Researcher: A lone arginine stands out among the glutamates and hydrophobic residues of this site on ThiS, a bacterial thiamine biosynthesis protein.

The target sequence is: MTIQLNGERYEVSESLTVEALLARLEIDGRRVAVELNELVVKKAAYADTVVRDGDAVEVVNFVGGG

The starting antibody Fv is: VH: EVQLQQSGPELVKPGASVKISCKASGYTFRHHAINWVKQSHGKSLEWIGNILPLIDEISYNQKFKGKATLTVDKSSTTAYMELRSLTSEDSAVYYCTRYDVVYPESVYWGQGTTLTVSS VL: DIVMTQSHKFMSTSVGDRVSITCKASQDGNYKIAWYQQKPGQSPKLLIYSTSNRHTGVPDRFTGSGSGTDFTFTISSVQAEDLAVYYCQQLSYDPLTFGGGTKLEIK

Here is the predicted structure of the unmutated complex.
Amino acid sequence: MTIQLNGERYEVSESLTVEALLARLEIDGRRVAVELNELVVKKAAYADTVVRDGDAVEVVNFVGGG
Amino acid sequence: EVQLQQSGPELVKPGASVKISCKASGYTFRHHAINWVKQSHGKSLEWIGNILPLIDEISYNQKFKGKATLTVDKSSTTAYMELRSLTSEDSAVYYCTRYDVVYPESVYWGQGTTLTVSS
Amino acid sequence: DIVMTQSHKFMSTSVGDRVSITCKASQDGNYKIAWYQQKPGQSPKLLIYSTSNRHTGVPDRFTGSGSGTDFTFTISSVQAEDLAVYYCQQLSYDPLTFGGGTKLEIK
Repeated sequence: MTIQLNGERYEVSESLTVEALLARLEIDGRRVAVELNELVVKKAAYADTVVRDGDAVEVVNFVGGG
Repeated sequence: EVQLQQSGPELVKPGASVKISCKASGYTFRHHAINWVKQSHGKSLEWIGNILPLIDEISYNQKFKGKATLTVDKSSTTAYMELRSLTSEDSAVYYCTRYDVVYPESVYWGQGTTLTVSS
Repeated sequence: DIVMTQSHKFMSTSVGDRVSITCKASQDGNYKIAWYQQKPGQSPKLLIYSTSNRHTGVPDRFTGSGSGTDFTFTISSVQAEDLAVYYCQQLSYDPLTFGGGTKLEIK
């Protein structure tokens, strides 16, 4: 399946959760904010939110002093 | 094409404040933090802080808390840094910069804004 | 804060020489390191990202390597246009921090 990931075409073999997508990207989910189809996905929902064919995903770095 | 266009050079007196702008274009503004970096003449680069418009998060290097204030105007896709209570130690080139955590090769720097604090 | 230390502030070399610039993190971590070139009057230019990957259009003579706390940037055969200051930056932990820079001077 194909998604848009940070504005670029990204191919994956099957649908996956936001949590699994971040793991595949080797990204610490605690350090990012995620937007799926223009809606922010809360960290508690990463494991239960499924990314499907044609979805637009934005993974943005989360920078904080604490 | 991603561009970060900064406001022009500033010559100011000690004790004043200055507000430097960074106009972003060529990408969706809310999706990327704008970082600010100080470079004193002949010295290294220091990270001042950033602002992420997507979740309204601002982070400061502790060294610059109280000196710098970061804001954004989402409608004009412009980031701002205000520096207050200026001294000669604030004389430097200031950059805005953007990077992407998914595509770490996607790094952009503004052209820099020279600030001269002189009596 | 993670202090990134570049042990040499200046390095003097000749065209054709191999040069290595080091960058050491002050504590253990899982670092991703960027290397920048800055020529006089210019913004920093990304050369290496994620420790070892060359940015698009960067010549093959520039390489990055390292792991743990110890990172190295190497120019395999220095050219006259490589006169610049080189900075490492860690992008893994807040606050983001740069090395002190290494000025490469060409004899």

How should I read the results?

Modeller: Every structure here is a prediction, and every outcome comes from a computed assessment of the interface, with nothing measured. HC and LC mark the binder's heavy and light chains, each numbered sequentially.

Researcher: What happens with HC R30->L + HC L52->I?

Modeller: This mutant underperforms the starting design in silico. HC R30 forms a salt bridge with target E35, and HC L52 rests against target V60. The mutant cannot be placed reliably. Leucine cannot pair with a charge, a plausible cost, but the isoleucine may also contribute.

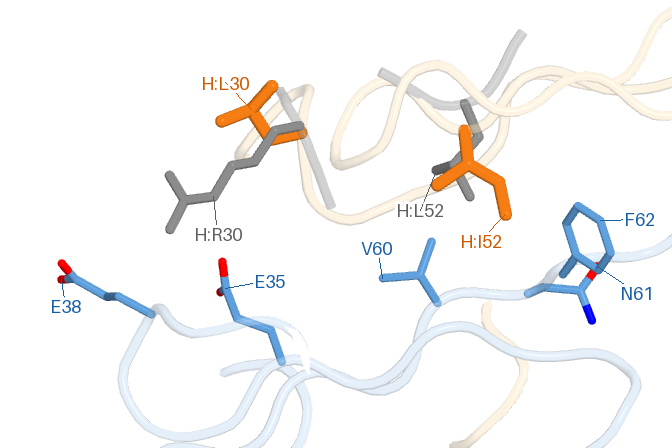
HC R30->L + HC L52->I near target E35, V60 and F62, with old side chains gray, new ones orange and target residues blue. Here and below, any dashes link polar atoms that lie close in one sampled model; the text goes by what most predictions agree on, which may be fewer bonds.

Researcher: And LC S92->T + LC D94->I?

Modeller: It underperforms by a wide margin. The LC S92 backbone hydrogen-bonds to target R31, while LC D94 makes a salt bridge with that arginine and bonds to the backbone of target G64. No dependable pose emerges, but isoleucine's side chain could make neither of the aspartate's polar contacts.

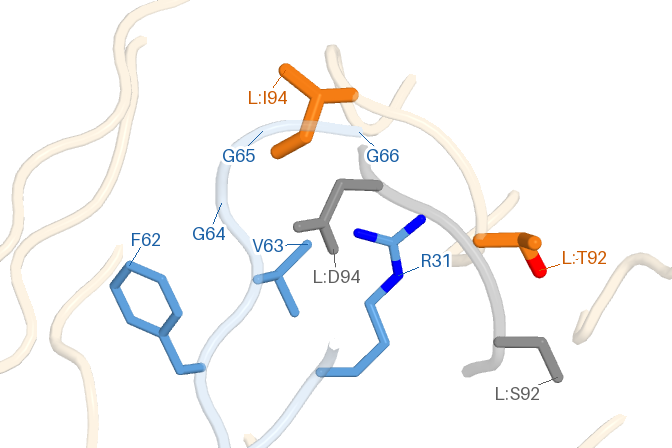
LC S92->T + LC D94->I with target R31 and F62 through G66.

Researcher: What about HC H31->Y + LC D94->S?

Modeller: The pair underperforms badly. HC H31 hydrogen-bonds to target E35 and lies against target E58. Tyrosine may crowd that spot, and serine removes the charge facing target R31, though the pose is too uncertain to confirm either cause.

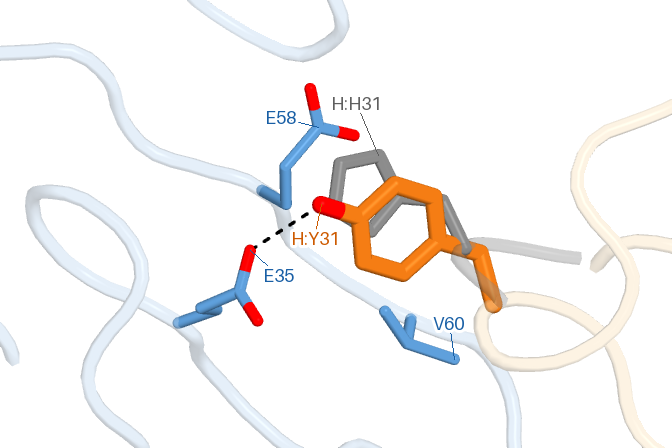
HC H31->Y beside target E35, E58 and V60.

Researcher: How does HC H31->N + HC S59->A fare?

Modeller: It underperforms, with no trustworthy placement. Asparagine may not reproduce histidine's bond to target E35, and alanine removes the hydroxyl from a serine touching target G64.

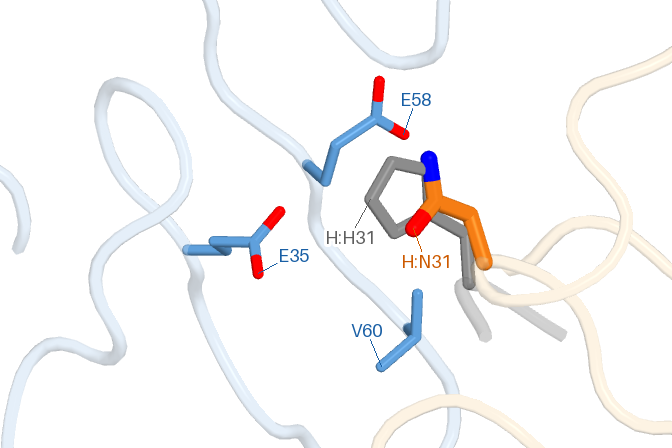
HC H31->N with target E35, E58 and V60.

Researcher: And HC S59->T + LC D94->N?

Modeller: This also underperforms, and its geometry is unresolved. Threonine adds a branch near target G64. Asparagine keeps aspartate's shape without its charge, so weaker attraction to target R31 is one possible reason.

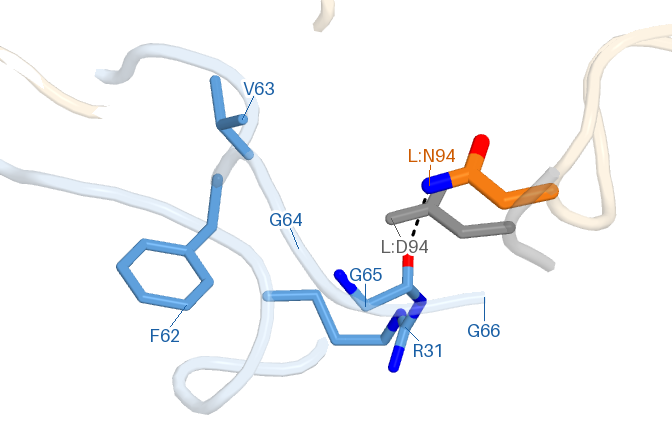
LC D94->N near target R31 and F62 through G66.

Researcher: What does HC H32->Y + LC Y93->D do?

Modeller: It outperforms the starting design in silico and becomes the current lead. HC H32 has no stable target contact, whereas tyrosine brushes target N6 and V60. LC Y93 grazes target R31, but its replacement holds no contact, and LC D94 stops resting on target G64. These small shifts do not explain the gain.

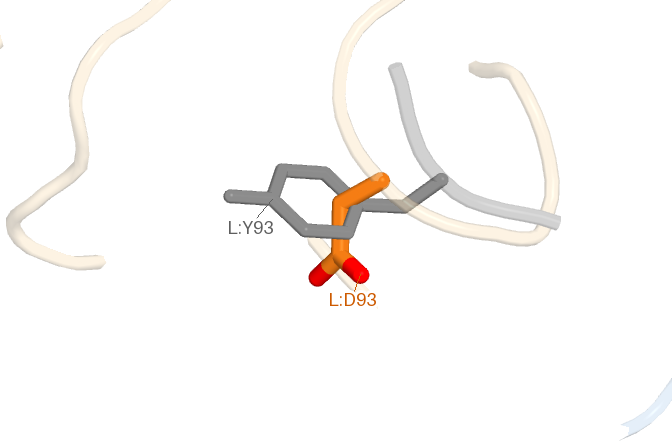
LC Y93->D, with no target residue close enough to draw.

Researcher: From there, HC L52->Y + HC V102->L?

Modeller: That mutant heavily underperforms the current lead. HC L52 sits against target V60 and F62, and HC V102 nestles among target L5, N6, L25 and V59. Both replacements are larger, which suggests crowding, although there is no reliable pose to show it.

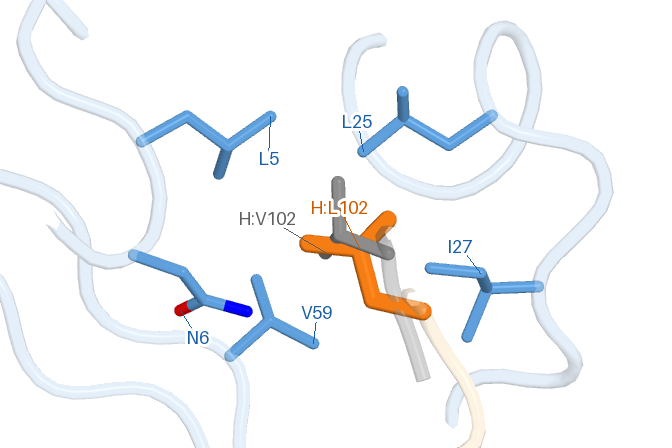
HC V102->L among target L5, N6, L25, I27 and V59.

Researcher: What about HC L54->W + HC S59->N?

Modeller: It underperforms severely, and its placement is uncertain. In the current lead, HC L54 lies against target E35 and V40, and HC S59 hydrogen-bonds to the backbone of target V63. Tryptophan could be too bulky, or asparagine could disturb that bond.

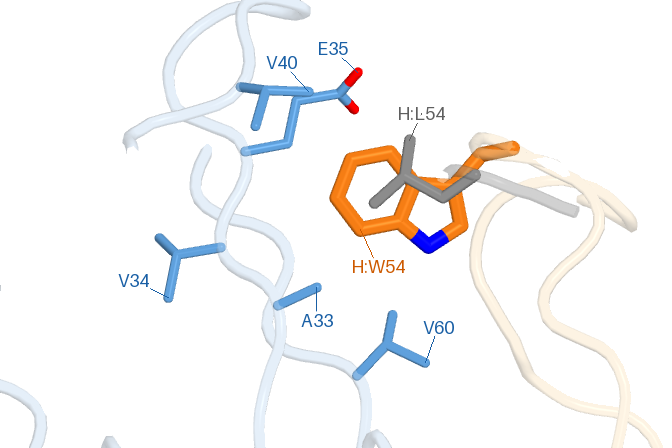
HC L54->W near target A33, E35, V40 and V60.

Researcher: And HC L54->N alone?

Modeller: Asparagine underperforms leucine here. It gains a hydrogen bond to target E35 but gives up the packing against target E35 and V40, and neighbouring HC I55 also loses target V40. Nonpolar coverage seems worth more than the added bond.

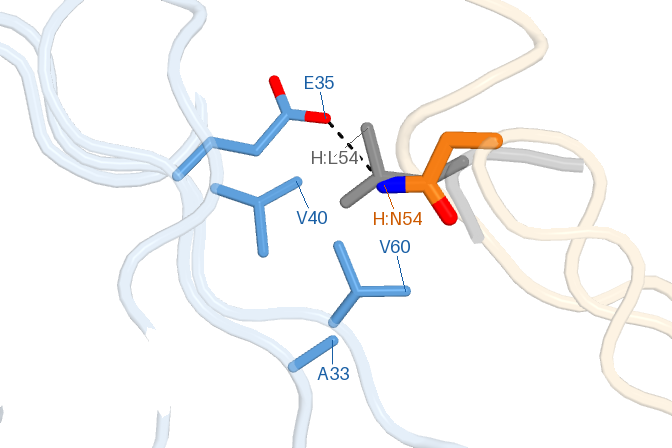
HC L54->N beside target A33, E35, V40 and V60.

Researcher: What about HC S59->N alone?

Modeller: It comes out about level, so the current lead stays. The bond to target V63 goes and asparagine only skims target G65. Perhaps in compensation, LC D94 now meets target G64 and G65, and LC L96 meets target G64. This points to tryptophan as the main problem in the earlier pair.

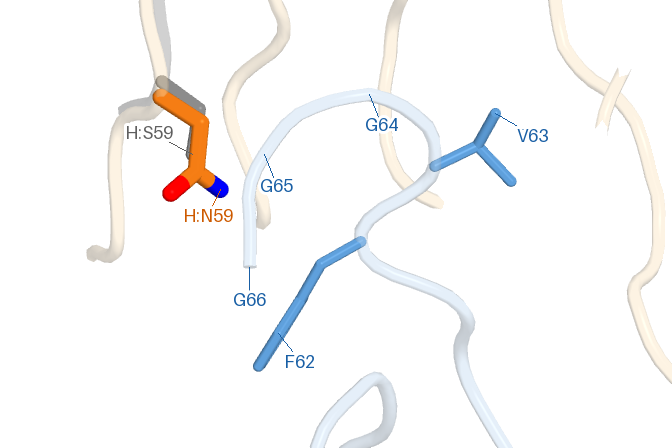
HC S59->N alongside target F62 through G66.

Researcher: How does HC Y103->H do?

Modeller: It underperforms in silico. Histidine still lies against target N6 and E8 but lacks tyrosine's hydrogen bond to the backbone of target L5. The shorter side chain probably cannot span that distance.

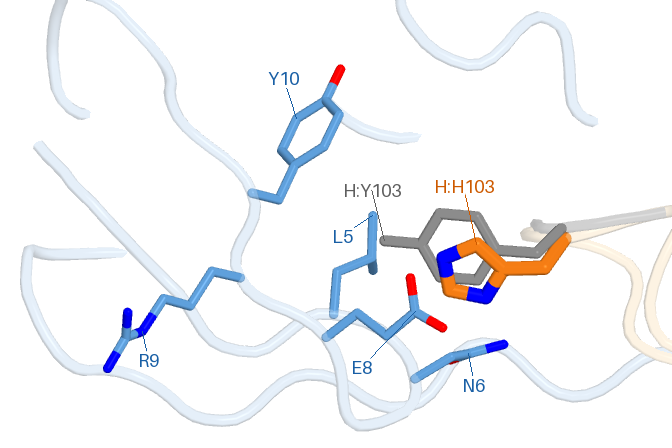
HC Y103->H near target L5, N6, E8 and Y10.

Researcher: And HC L52->A + HC V101->I?

Modeller: This mutant outperforms the current lead by a large margin, and both edits carry forward. HC I101 keeps valine's contacts with target I27, V59 and N61, and trades target V60 for V32. HC A52 loses target V60 but retains target F62, which HC E57 now also touches. Isoleucine may fill the hydrophobic patch better while alanine frees room near the phenylalanine, but neither edit is isolated.

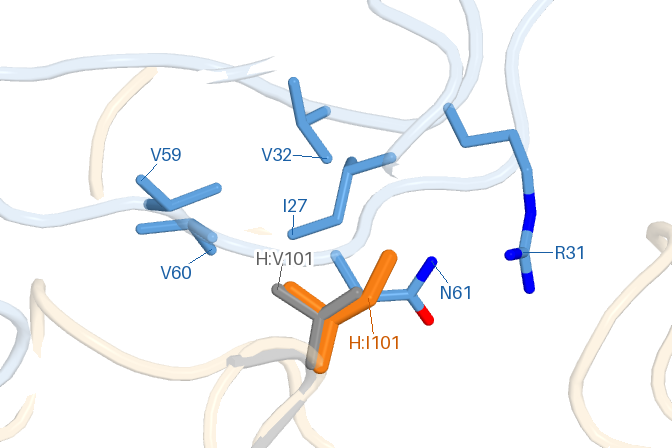
HC V101->I among target I27, V32, V59, V60 and N61.

Researcher: What comes of HC Y32->G + LC S92->T?

Modeller: The combination underperforms. LC T92 preserves the backbone bond to target R31, while HC G32 loses the light touch on target N6. HC H31 switches its hydrogen bond from target E35 to E58, HC W47 loses target V63, and HC L54 loses target V40. Although HC I101 gains target V60, the interface appears to settle less favorably.

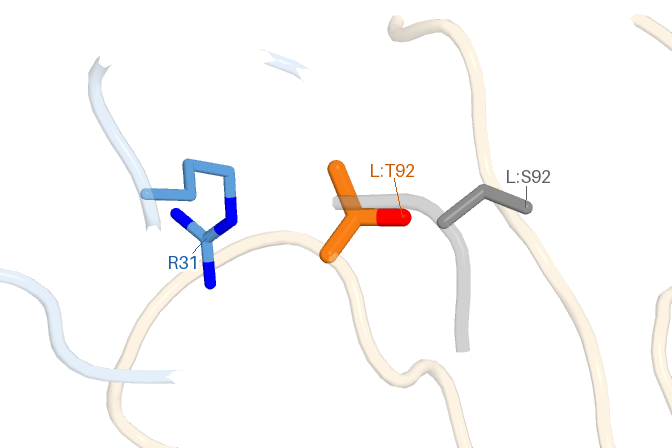
LC S92->T beside target R31.

Researcher: And HC I55->F + LC L91->D?

Modeller: It underperforms the current lead. LC D91 keeps the backbone bond to target R31 and adds a salt bridge. However, HC F55 holds target A33 and V40 without isoleucine's contact to target F62, and HC L54 loses target V40. The lost packing may outweigh the new charge pair.

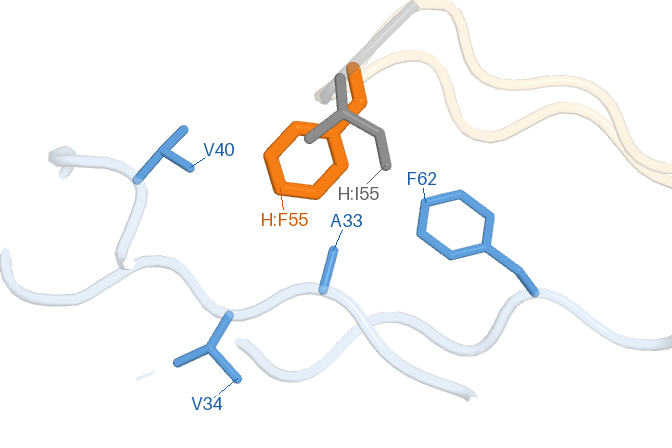
HC I55->F near target A33, V34, V40 and F62.

Researcher: What about HC L54->I + LC L91->D?

Modeller: It roughly ties and is not kept. HC I54 retains target E35 and V60 but loses V40, and HC W47 loses target V63. This time LC D91 makes only the backbone bond to target R31. A similarly sized hydrophobe seems tolerable at HC 54, at least in this pairing.

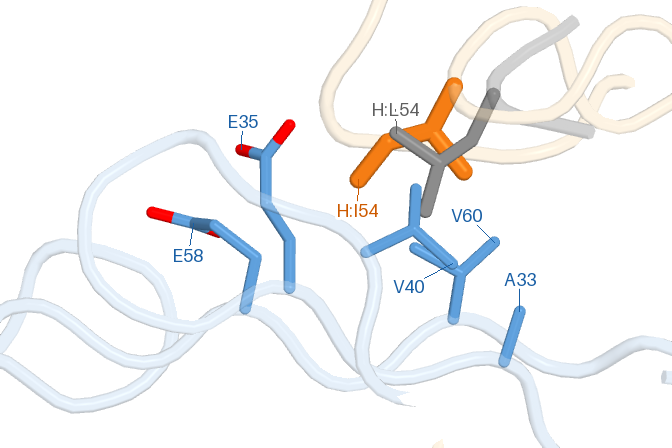
HC L54->I with target A33, E35, V40 and V60.

Researcher: How does LC N30->T compare?

Modeller: It performs about the same, leaving the current lead in place. Neither residue makes lasting contact with the target, which fits the indifference.

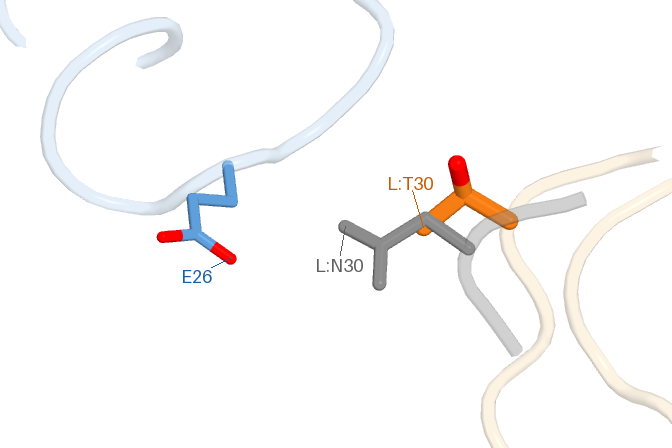
LC N30->T with target E26.

Researcher: And HC S106->R?

Modeller: Arginine outperforms serine in silico and is kept. Serine has no stable contact, whereas arginine forms a salt bridge with target E8 and a hydrogen bond to the backbone of target N6. Its length and positive charge apparently bring that acidic edge within reach.

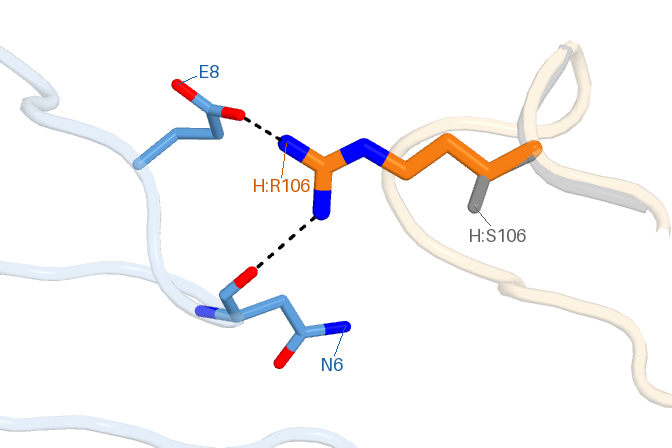
HC S106->R beside target N6 and E8.

Researcher: Which design is best overall?

Modeller: The one carrying HC H32->Y + HC L52->A + HC V101->I + HC S106->R + LC Y93->D. It far outperforms the start in silico, with a confidently predicted interface.

Its sequence is: VH: EVQLQQSGPELVKPGASVKISCKASGYTFRHYAINWVKQSHGKSLEWIGNIAPLIDEISYNQKFKGKATLTVDKSSTTAYMELRSLTSEDSAVYYCTRYDIVYPERVYWGQGTTLTVSS VL: DIVMTQSHKFMSTSVGDRVSITCKASQDGNYKIAWYQQKPGQSPKLLIYSTSNRHTGVPDRFTGSGSGTDFTFTISSVQAEDLAVYYCQQLSDDPLTFGGGTKLEIK

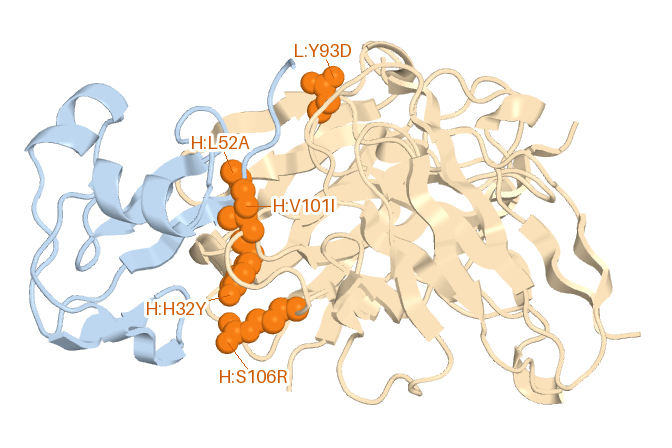
The whole final complex, with the target pale blue, the binder pale orange and side chains that differ from the start as orange spheres.

Researcher: So what does this target want from a binder?

Modeller: The predictions favor closely fitted aliphatic side chains surrounded by polar contacts. HC I101 and V102 cover the patch formed by target L5, L25, I27, V32 and V59. HC L54 and I55 cover target A33, V40 and F62, with a small residue at HC 52 alongside.

At the edges, they favor arginines at HC 30 and 106 facing target E35 and E8, a hydrogen-bonding histidine at HC 31, and tyrosine at HC 103 to reach the target L5 backbone. Target R31 is held by the LC 91 backbone. LC D94 looks worth retaining, with some doubt: every mutant replacing it underperforms, but each carries another edit, and in the final model it only rests against target V63.

The predictions argue against shortening HC Y103 or trading HC L54's packing for a polar bond. Bulky aromatics at HC 52, 54 and 55 also look unfavorable, though that evidence comes from paired edits.